The target is an IclR-ED domain-containing protein from the PVC group of bacteria, and the sequence here may be just one domain of it.

Target sequence: MRSLRDLGYVEQEEERGSYRLSERLNSLREYGRDEYLRNKALPLMQSLHAEFDETVNLGVLEGIYIRYAHVLETTQPLRWIVKPGARDAFHTTALGRAVVANLHEVQRERLIAKIGATLPSSKRRTAMAALKSELDATRERGWATEEEETVPGVACIAVPLASMGEPLVAVSVSVPVHRFPPERREEIKQAMLEAAGASAAGSGPGRKKAARKPQ

The binder is a 67-residue minibinder that starts as: SNEKELKDKLEFARKLKKRLEKRGWDATLKVRYDPKTNTVYIDIYISKEEYGLPSKSTIQILLKLKN

Here is the predicted structure of the unmutated complex.
């Protein structure tokens, strides 16, 4: 007889059997979704990684957290890395700002309120107002940024993948601030916007591939 | 030399760890060697919890050893 325990889905502890099954099944479901999203976003991520050799992240909004579903790490010797499956609260990350800024107003306001509820009352009003302002600015310009708000020494730029049919997903480029002067930020930002726009339009403009000879 | 570069990178990592700790981060420094790539990894595991919201990350410094 083959059972879920034999396939690794059920723990042997009787007291916690259904709890451990629930955790295992949730992990398997997240893995399958991550494979789908990774395959969908990978061309965009690989293009950015190949051009800049900086860390490229794929983030998925789940509750108030951004979960890092896939990461292409820089090959450069100094880098900040995030383990796949790690989570950060959305409000300090460029990924989270990119996603949440483009949600429907009701959903966005709900998430802002949830962040506010985690803060002491003395800081809540000011922090919520700042977050609303940042999200409004993000929505207006079409891309998100943050500098050293998630982790010291790192700045990030993110673009949402809503235009590719993934409203809860974004891609970011993370760069140590010491090698991220304004002109490189502009260059990376423009490449990200172009890549997200080209992916959103589909693969249609094949003219750029065939019409341009190398060198 | 490899030894000089390692010493310099370790000193940089130790200073960074202290700076992070002053800013309220828990920081653990570990050094490991991967013989497959002939590379030393200096890892600083950092974490902080503010208002019940944990933050975790790793700062990694690579030194590819020269023959």
């Amino acid at each position: 007889m083959r059972s879920l325990r034999d396939l690794g889905y059920v723990e042997q502890e009787e007291e916690r059997g259904s709890y451990r099954l629930s955790e295992r099944l949730n992990s398997l479901r997240e893995y399958g979704r991550d494979e789908y999203l990774r395959n969908k976003a990978l061309p965009l991520m690989q293009s950015l990684h190949a051009e800049f050799d900086e860390t490229v992240n794929l983030g998925v909004l789940e509750g108030i957290y951004i979960r890092y579903a896939h990461v292409l790490e820089t090959t450069q010797p100094l880098r900040w890395i995030v383990k796949p499956g790690a989570r950060d609260a959305f409000h300090t990350t460029a990924l989270g700002r990119a996603v949440v800024a483009n949600l429907h107003e009701v959903q966005r306001e709900r998430l802002i309120a949830k962040i506010g509820a985690t803060l002491p009352s003395s800081k809540r009003r000011t922090a919520m107002a700042a977050l609303k302002s940042e999200l409004d600015a993000t929505r207006e310009r079409g891309w998100a940024t943050e500098e050293e708000e998630t982790v010291p020494g790192v700045a990030c730029i993110a673009v949402p993948l809503a235009s590719m049919g993934e409203p809860l997903v974004a891609v970011s480029v993370s760069v140590p601030v010491h090698r991220f002067p304004p002109e490189r930020r502009e260059e990376i930002k423009q490449a990200m916007l172009e890549a997200a726009g080209a992916s959103a339009a589909g693969s249609g403009p094949g003219r750029k591939k065939a019409a341009r000879k190398p060198q | 030399s490899n030894e000089k570069e390692l010493k310099d990178k370790l000193e940089f990592a130790r200073k960074l760890k202290k700076r992070l700790e002053k800013r309220g981060w828990d920081a653990t420094l570990k050094v490991r060697y991967d013989p497959k790539t002939n590379t030393v990894y200096i890892d600083i595991y950092i974490s902080k919890e503010e208002y019940g919201l944990p933050s975790k990350s790793t700062i990694q410094i690579l030194l590819k050893l020269k023959n």

The site centres on the target's strand from Leu78 to Ile81, which pairs with the binder's third strand through backbone hydrogen bonds. The binder's first helix rests against target Leu78 and Pro152, and one of its loops reaches target Tyr65.

All structures and binding effects here are computed estimates that only experiments could confirm. Each round is compared with the parent sequence, the best design so far, and its changes are carried forward only if it does better.

## Round 1

For Phe12Val, Thr58Asp and Ile61Phe, the predicted effect is a large decrease in binding. In the parent, Phe12 and Ile61 touch target Leu78, while Thr58 pairs with target Ile81. The variant cannot be placed reliably, so contacts cannot tell us which change is responsible.

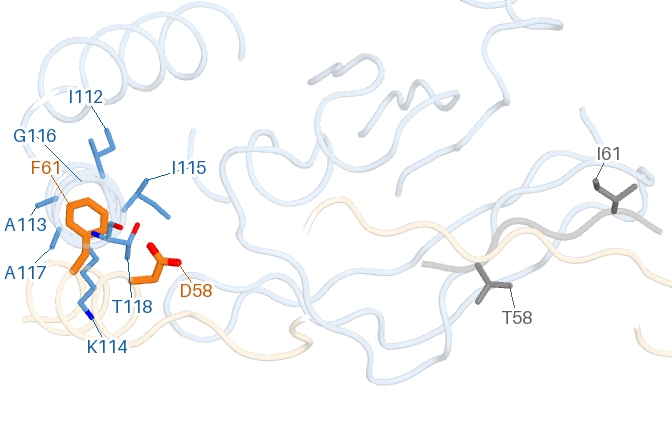
Thr58Asp and Ile61Phe laid onto the parent's pose, with old side chains gray, new ones orange and target Ile112 through Thr118 blue. Each close-up shows one of several predicted models, with close polar atoms joined by dashes; the discussion ignores those that don't recur across predictions.

## Round 2

Frankly, the Trp25Ser and Ser57Ile mutant looks like a big step backward in predicted binding. The changes remove a ring that lies against target Pro152 and a hydroxyl that bonds to the backbone of target Ile81. Either loss could matter, but no dependable pose emerges.

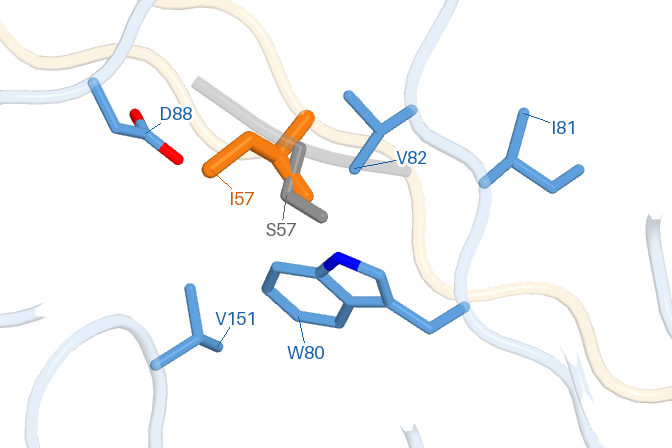
Ser57Ile beside target Trp80, Ile81, Val82, Asp88 and Val151.

## Round 3

Ser57Ala with Leu62Trp is predicted to be affinity-enhancing. Ala57 gives up the hydrogen bond to target Ile81 and only grazes target Val151. Trp62 keeps the backbone pairing with target Pro77, and trades contact with target Arg79 for packing against target Gln76 and a hydrogen bond to its backbone. The larger ring may secure this end of the strand, though neither change is tested alone. Both are kept.

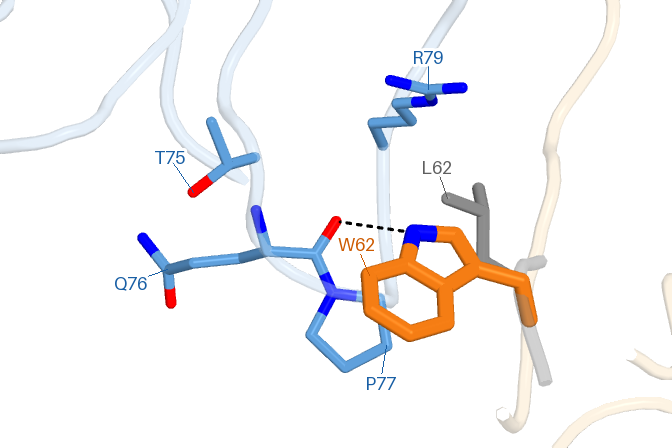
Leu62Trp beside target Thr75, Gln76, Pro77 and Arg79.

## Round 4

Once Arg23Trp, Ile59Phe and Ile61Tyr are made, the modelled interaction is strengthened. Position 23 loses a salt bridge to target Glu148 but now lies along the target loop from Glu148 to Pro152. Phe59 adds target Leu78 to its Trp80 contact, and Tyr61 adds target Pro77 to Leu78. Broad rings plausibly cover these surfaces better, but the credit belongs to the group. All three join the parent sequence.

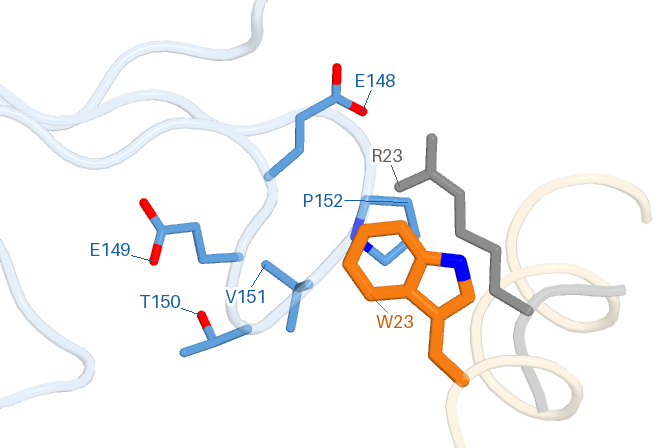
Arg23Trp with target Glu148 through Pro152.

## Round 5

When it comes to Lys15Glu, Trp23His and Lys30Arg, predicted binding gets worse. Binder positions 15 and 30 have no lasting target contact before or after. The smaller His23 reaches only Pro152 of the target loop, so lost coverage is the likeliest explanation.

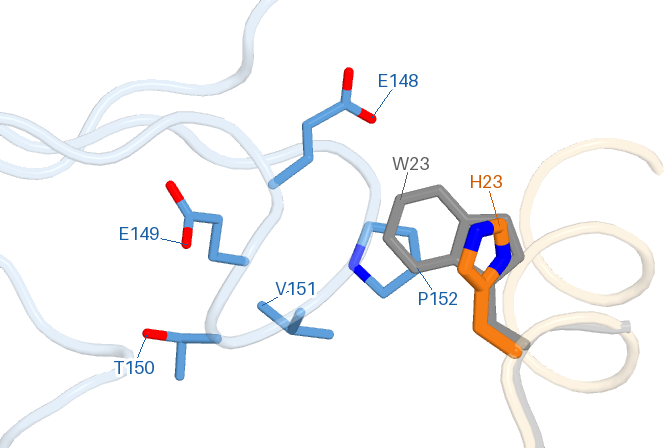
Trp23His with target Glu148 through Pro152.

## Round 6

The Leu20Phe and Ala57Leu variant is predicted to underperform the parent sequence by a wide margin. Phe20 keeps target Val151 and Pro152 but loses Trp80, which binder position 57 still touches. Farther away, binder Tyr51 loses its hydrogen bonds to target Tyr65 and His91, suggesting that the added bulk shifts how the binder sits.

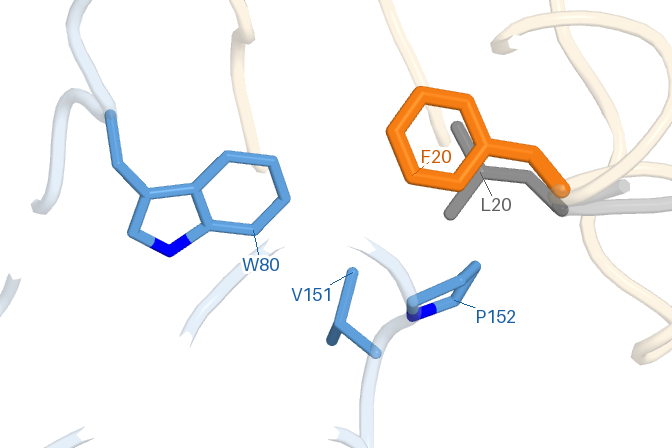
Leu20Phe near target Trp80, Val151 and Pro152.

## Round 7

With Trp25Glu and Tyr61Arg, computed binding decreases sharply. The parent's Trp25 lies against target Thr150 and Val151 and bonds to the Thr150 backbone, while its Tyr61 covers target Pro77 and Leu78. Charged side chains probably suit these largely nonpolar patches poorly, although there is no trustworthy pose to check.

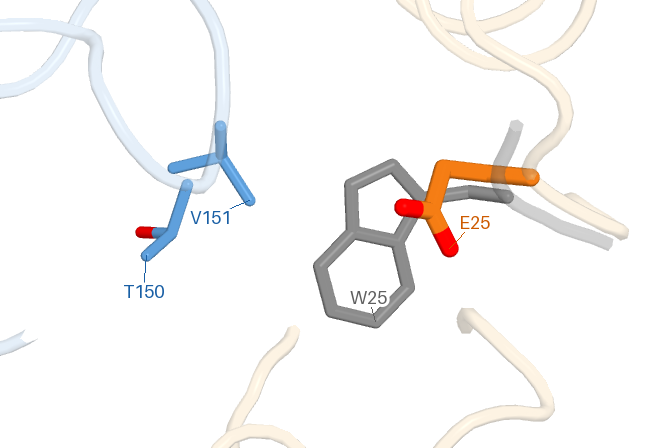
Trp25Glu laid onto the parent's pose, with target Thr150 and Val151.

## Round 8

The Arg19Ala, Leu53Gln and Gln60Val mutant looks like a major setback in the prediction. In the parent, Arg19 forms a salt bridge with target Glu148, Leu53 meets target Tyr65, Arg87 and Asp88, and Gln60 hydrogen-bonds to target Arg79. Alanine and valine cannot supply those polar side-chain bonds, and glutamine is less hydrophobic than leucine. The variant's own placement is uncertain.

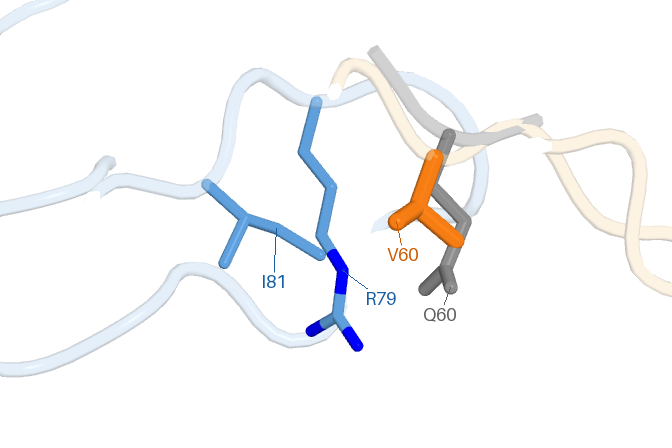
Gln60Val laid onto the parent's pose, with target Arg79 and Ile81.

## Round 9

Tyr51Phe with Gly52Ser is predicted to be strongly affinity-reducing. Binder Tyr51 sits against target Ala89 and His91, with hydrogen bonds to His91 and, through its backbone, target Tyr65. Phe51 merely brushes target Thr118 and Leu119, and Ser52 makes no stable contact. The missing hydroxyl may explain this, but so may losing glycine, which permits loop shapes that other residues resist.

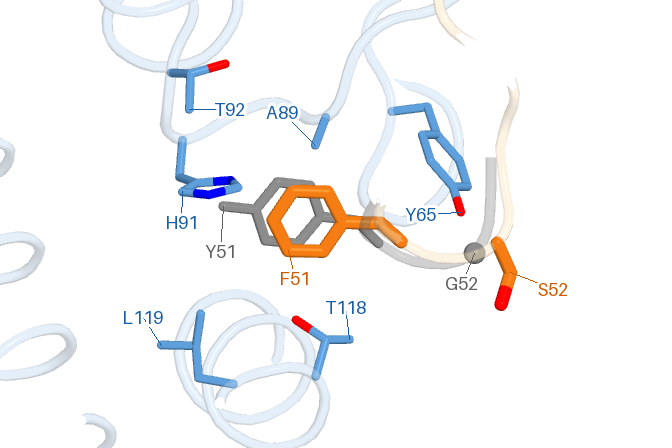
Tyr51Phe and Gly52Ser among target Tyr65, Ala89, His91, Thr118 and Leu119.

## Round 10

Once Leu20Asn and Phe59Leu are in place, the predicted interaction is weakened. Binder Leu20 touches target Trp80, Val151 and Pro152, whereas polar Asn20 keeps only Pro152. Leu59 holds target Trp80 but exchanges Leu78 for Val151. Together the changes probably thin the hydrophobic packing between the target's strand and loop.

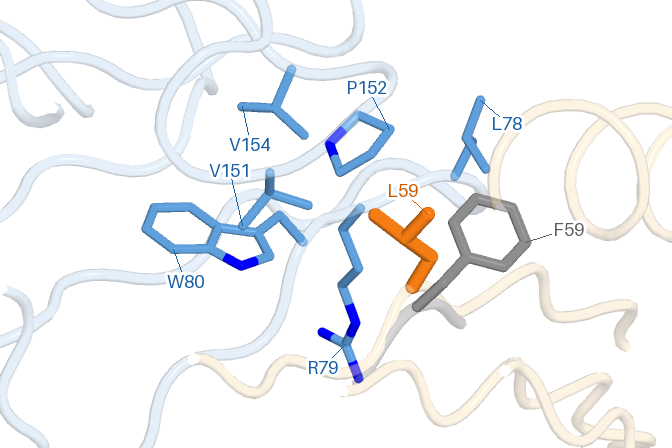
Phe59Leu near target Leu78, Trp80, Val151 and Val154.

## Round 11

As for Trp23Lys, Ile46Trp and Thr58Leu, expected binding gets much worse. Lys23 makes a salt bridge with target Glu148 and touches Pro152, but covers less of that loop. Position 46, on the binder's second strand, switches from target Trp80 to Val151, while Leu58 keeps its pairing with target Ile81. Losing one ring and squeezing in another may both contribute.

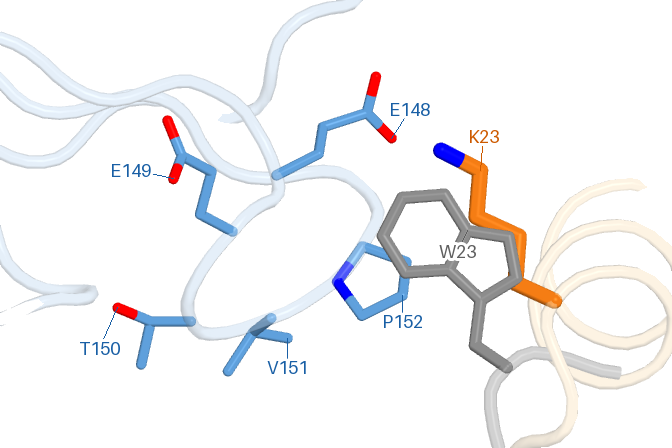
Trp23Lys with target Glu148 through Pro152.

## Round 12

In modelled binding, the Tyr51Leu, Gln60Asn and Tyr61His variant falls far short of the parent sequence. The old side chains engage target His91, Arg79 and the Pro77–Leu78 patch, respectively. Each replacement is shorter and may fail to reach its partner, but without a reliable pose this remains a guess.

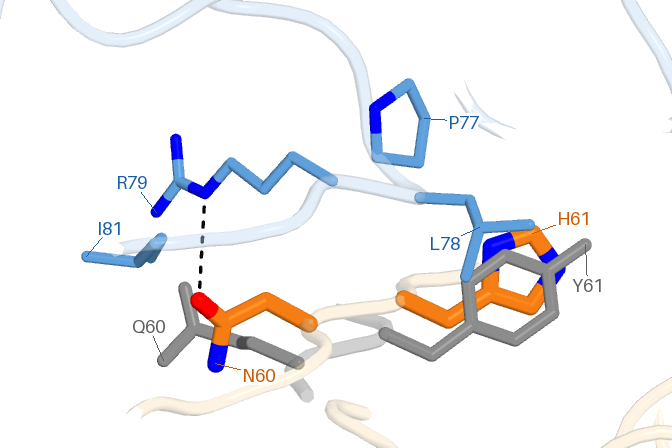
Gln60Asn and Tyr61His with target Pro77, Leu78, Arg79 and Ile81.

## Round 13

The computed effect of Gly52Met and Tyr61Gln is a steep drop in binding. In the parent, Gly52 skims target Tyr65 and Tyr61 rests on target Pro77 and Leu78. Neither replacement holds a contact, and the binder adopts a different pose. A reshaped loop or the missing ring could be responsible.

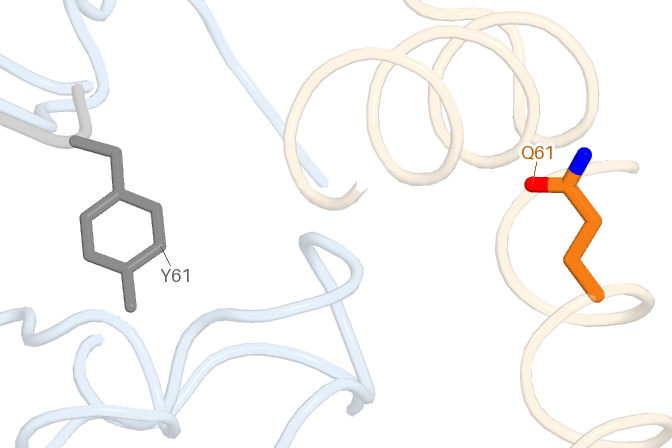
Tyr61Gln with the parent laid onto the new pose and no target residue close enough to draw.

## Round 14

Honestly, the Leu53Ile and Ala57Ser mutant looks like an improvement in predicted binding. Ile53 keeps target Tyr65 and Arg87 while releasing Asp88. The restored Ser57 still touches target Trp80 and adds a hydrogen bond to it, a different partner from the one it has at the start. Binder Phe59 gains target Val151 and Val154, as binder Leu20 withdraws from target Trp80 and Val151. The new bond and the repacking may both help, and both changes are kept.

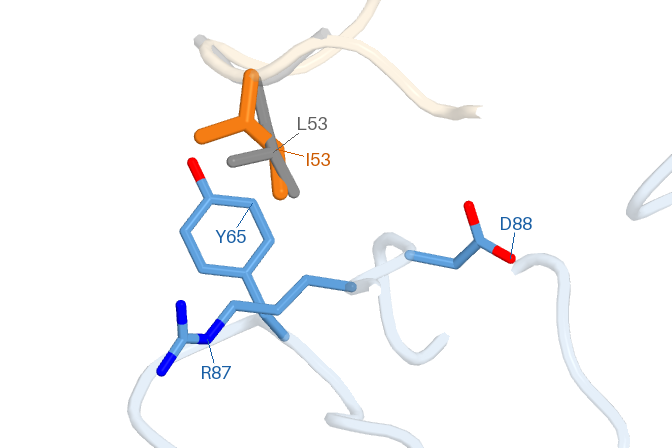
Leu53Ile beside target Tyr65, Arg87 and Asp88.

## Round 15

The prediction classes Pro54Arg with Ser57Pro as severely affinity-reducing. Binder Pro54 only grazes target Arg87, so its role may be to shape the loop. Proline at 57 removes the hydroxyl that bonds to target Trp80 and generally fits strands poorly. No convincing pose is found.

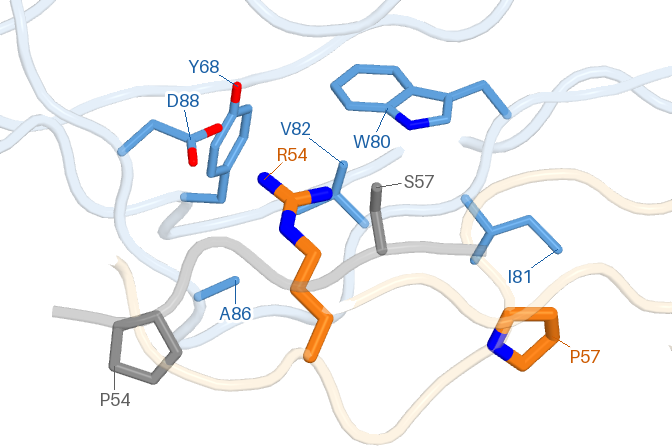
Pro54Arg and Ser57Pro laid onto the parent's pose, near target Trp80, Ile81, Ala86 and Asp88.

## Round 16

Once Phe12Asn, Leu20Lys and Gln60Glu are made, the modelled interaction is badly undermined. The first two put polar groups where the binder's helix meets nonpolar target Leu78 and Pro152. Glu60 could in principle turn glutamine's hydrogen bond with target Arg79 into a salt bridge, but the complex is too uncertain to tell.

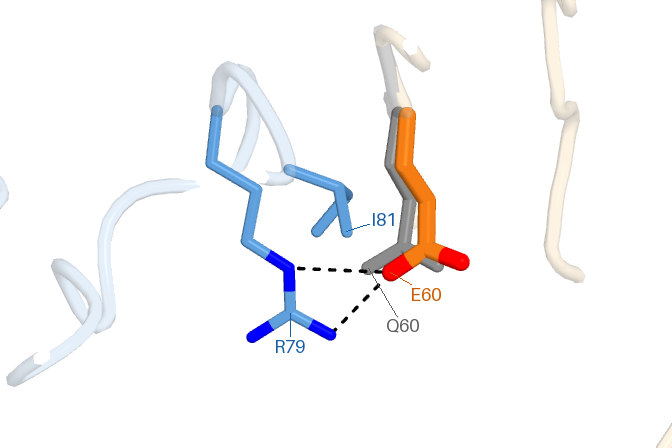
Gln60Glu beside target Arg79 and Ile81.

## Round 17

Now, with Phe12Thr, Leu20Tyr and Ile53Thr, predicted binding gets far worse. Thr12 loses target Leu78, and Thr53 keeps only target Tyr65. Tyr20 gains target Val151 and a hydrogen bond to the backbone of target Pro152, but the binder's Arg19 salt bridge and its Tyr51 bond to target His91 disappear. The scattered losses seem to outweigh the local gain.

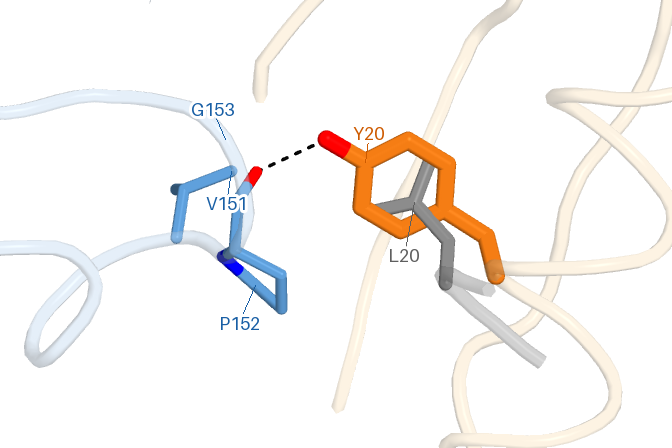
Leu20Tyr near target Val151, Pro152 and Gly153.

## The resulting design

The best design comes from round 14 and is predicted to bind far better than the start, with a confidently modelled interface. It carries Arg23Trp, Leu53Ile, Ile59Phe, Ile61Tyr and Leu62Trp, with position 57 back at serine.

Final sequence: SNEKELKDKLEFARKLKKRLEKWGWDATLKVRYDPKTNTVYIDIYISKEEYGIPSKSTFQYWLKLKN

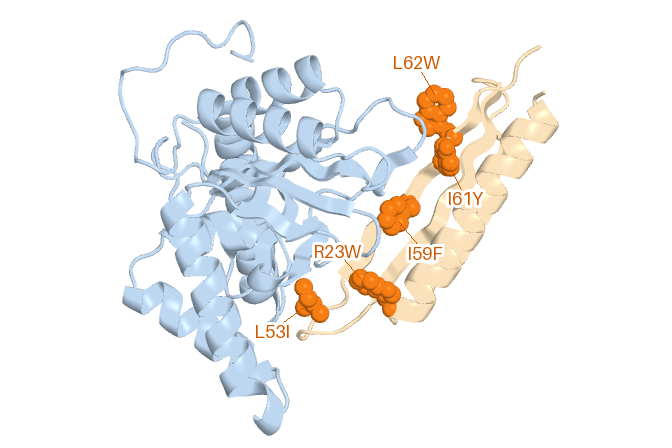
The final complex, with the target pale blue, the binder pale orange and side chains that differ from the start as orange spheres.

The predictions favor a binder strand whose positions 58, 60 and 62 pair with the backbone of target Ile81, Arg79 and Pro77. Along it, they favor aromatic rings at 59, 61 and 62, a small hydroxyl at 57 for target Trp80, and glutamine at 60 for target Arg79.

Around that strand, the favored binder covers the target's Glu148–Pro152 loop with Trp23, Trp25 and a medium-sized Leu20, with Arg19 supplying the salt bridge. Its Phe12 covers target Leu78, its Tyr51 bonds to target His91, and its hydrophobic Ile53 meets target Tyr65 and Arg87.

Because the changes always come in groups, each single-position preference is an inference. Still, the predictions argue against swapping interface rings for smaller or charged side chains, adding bulk at binder positions 20, 46 or 57, making position 20 polar, and disturbing the binder loop's Tyr51, Gly52 or Pro54.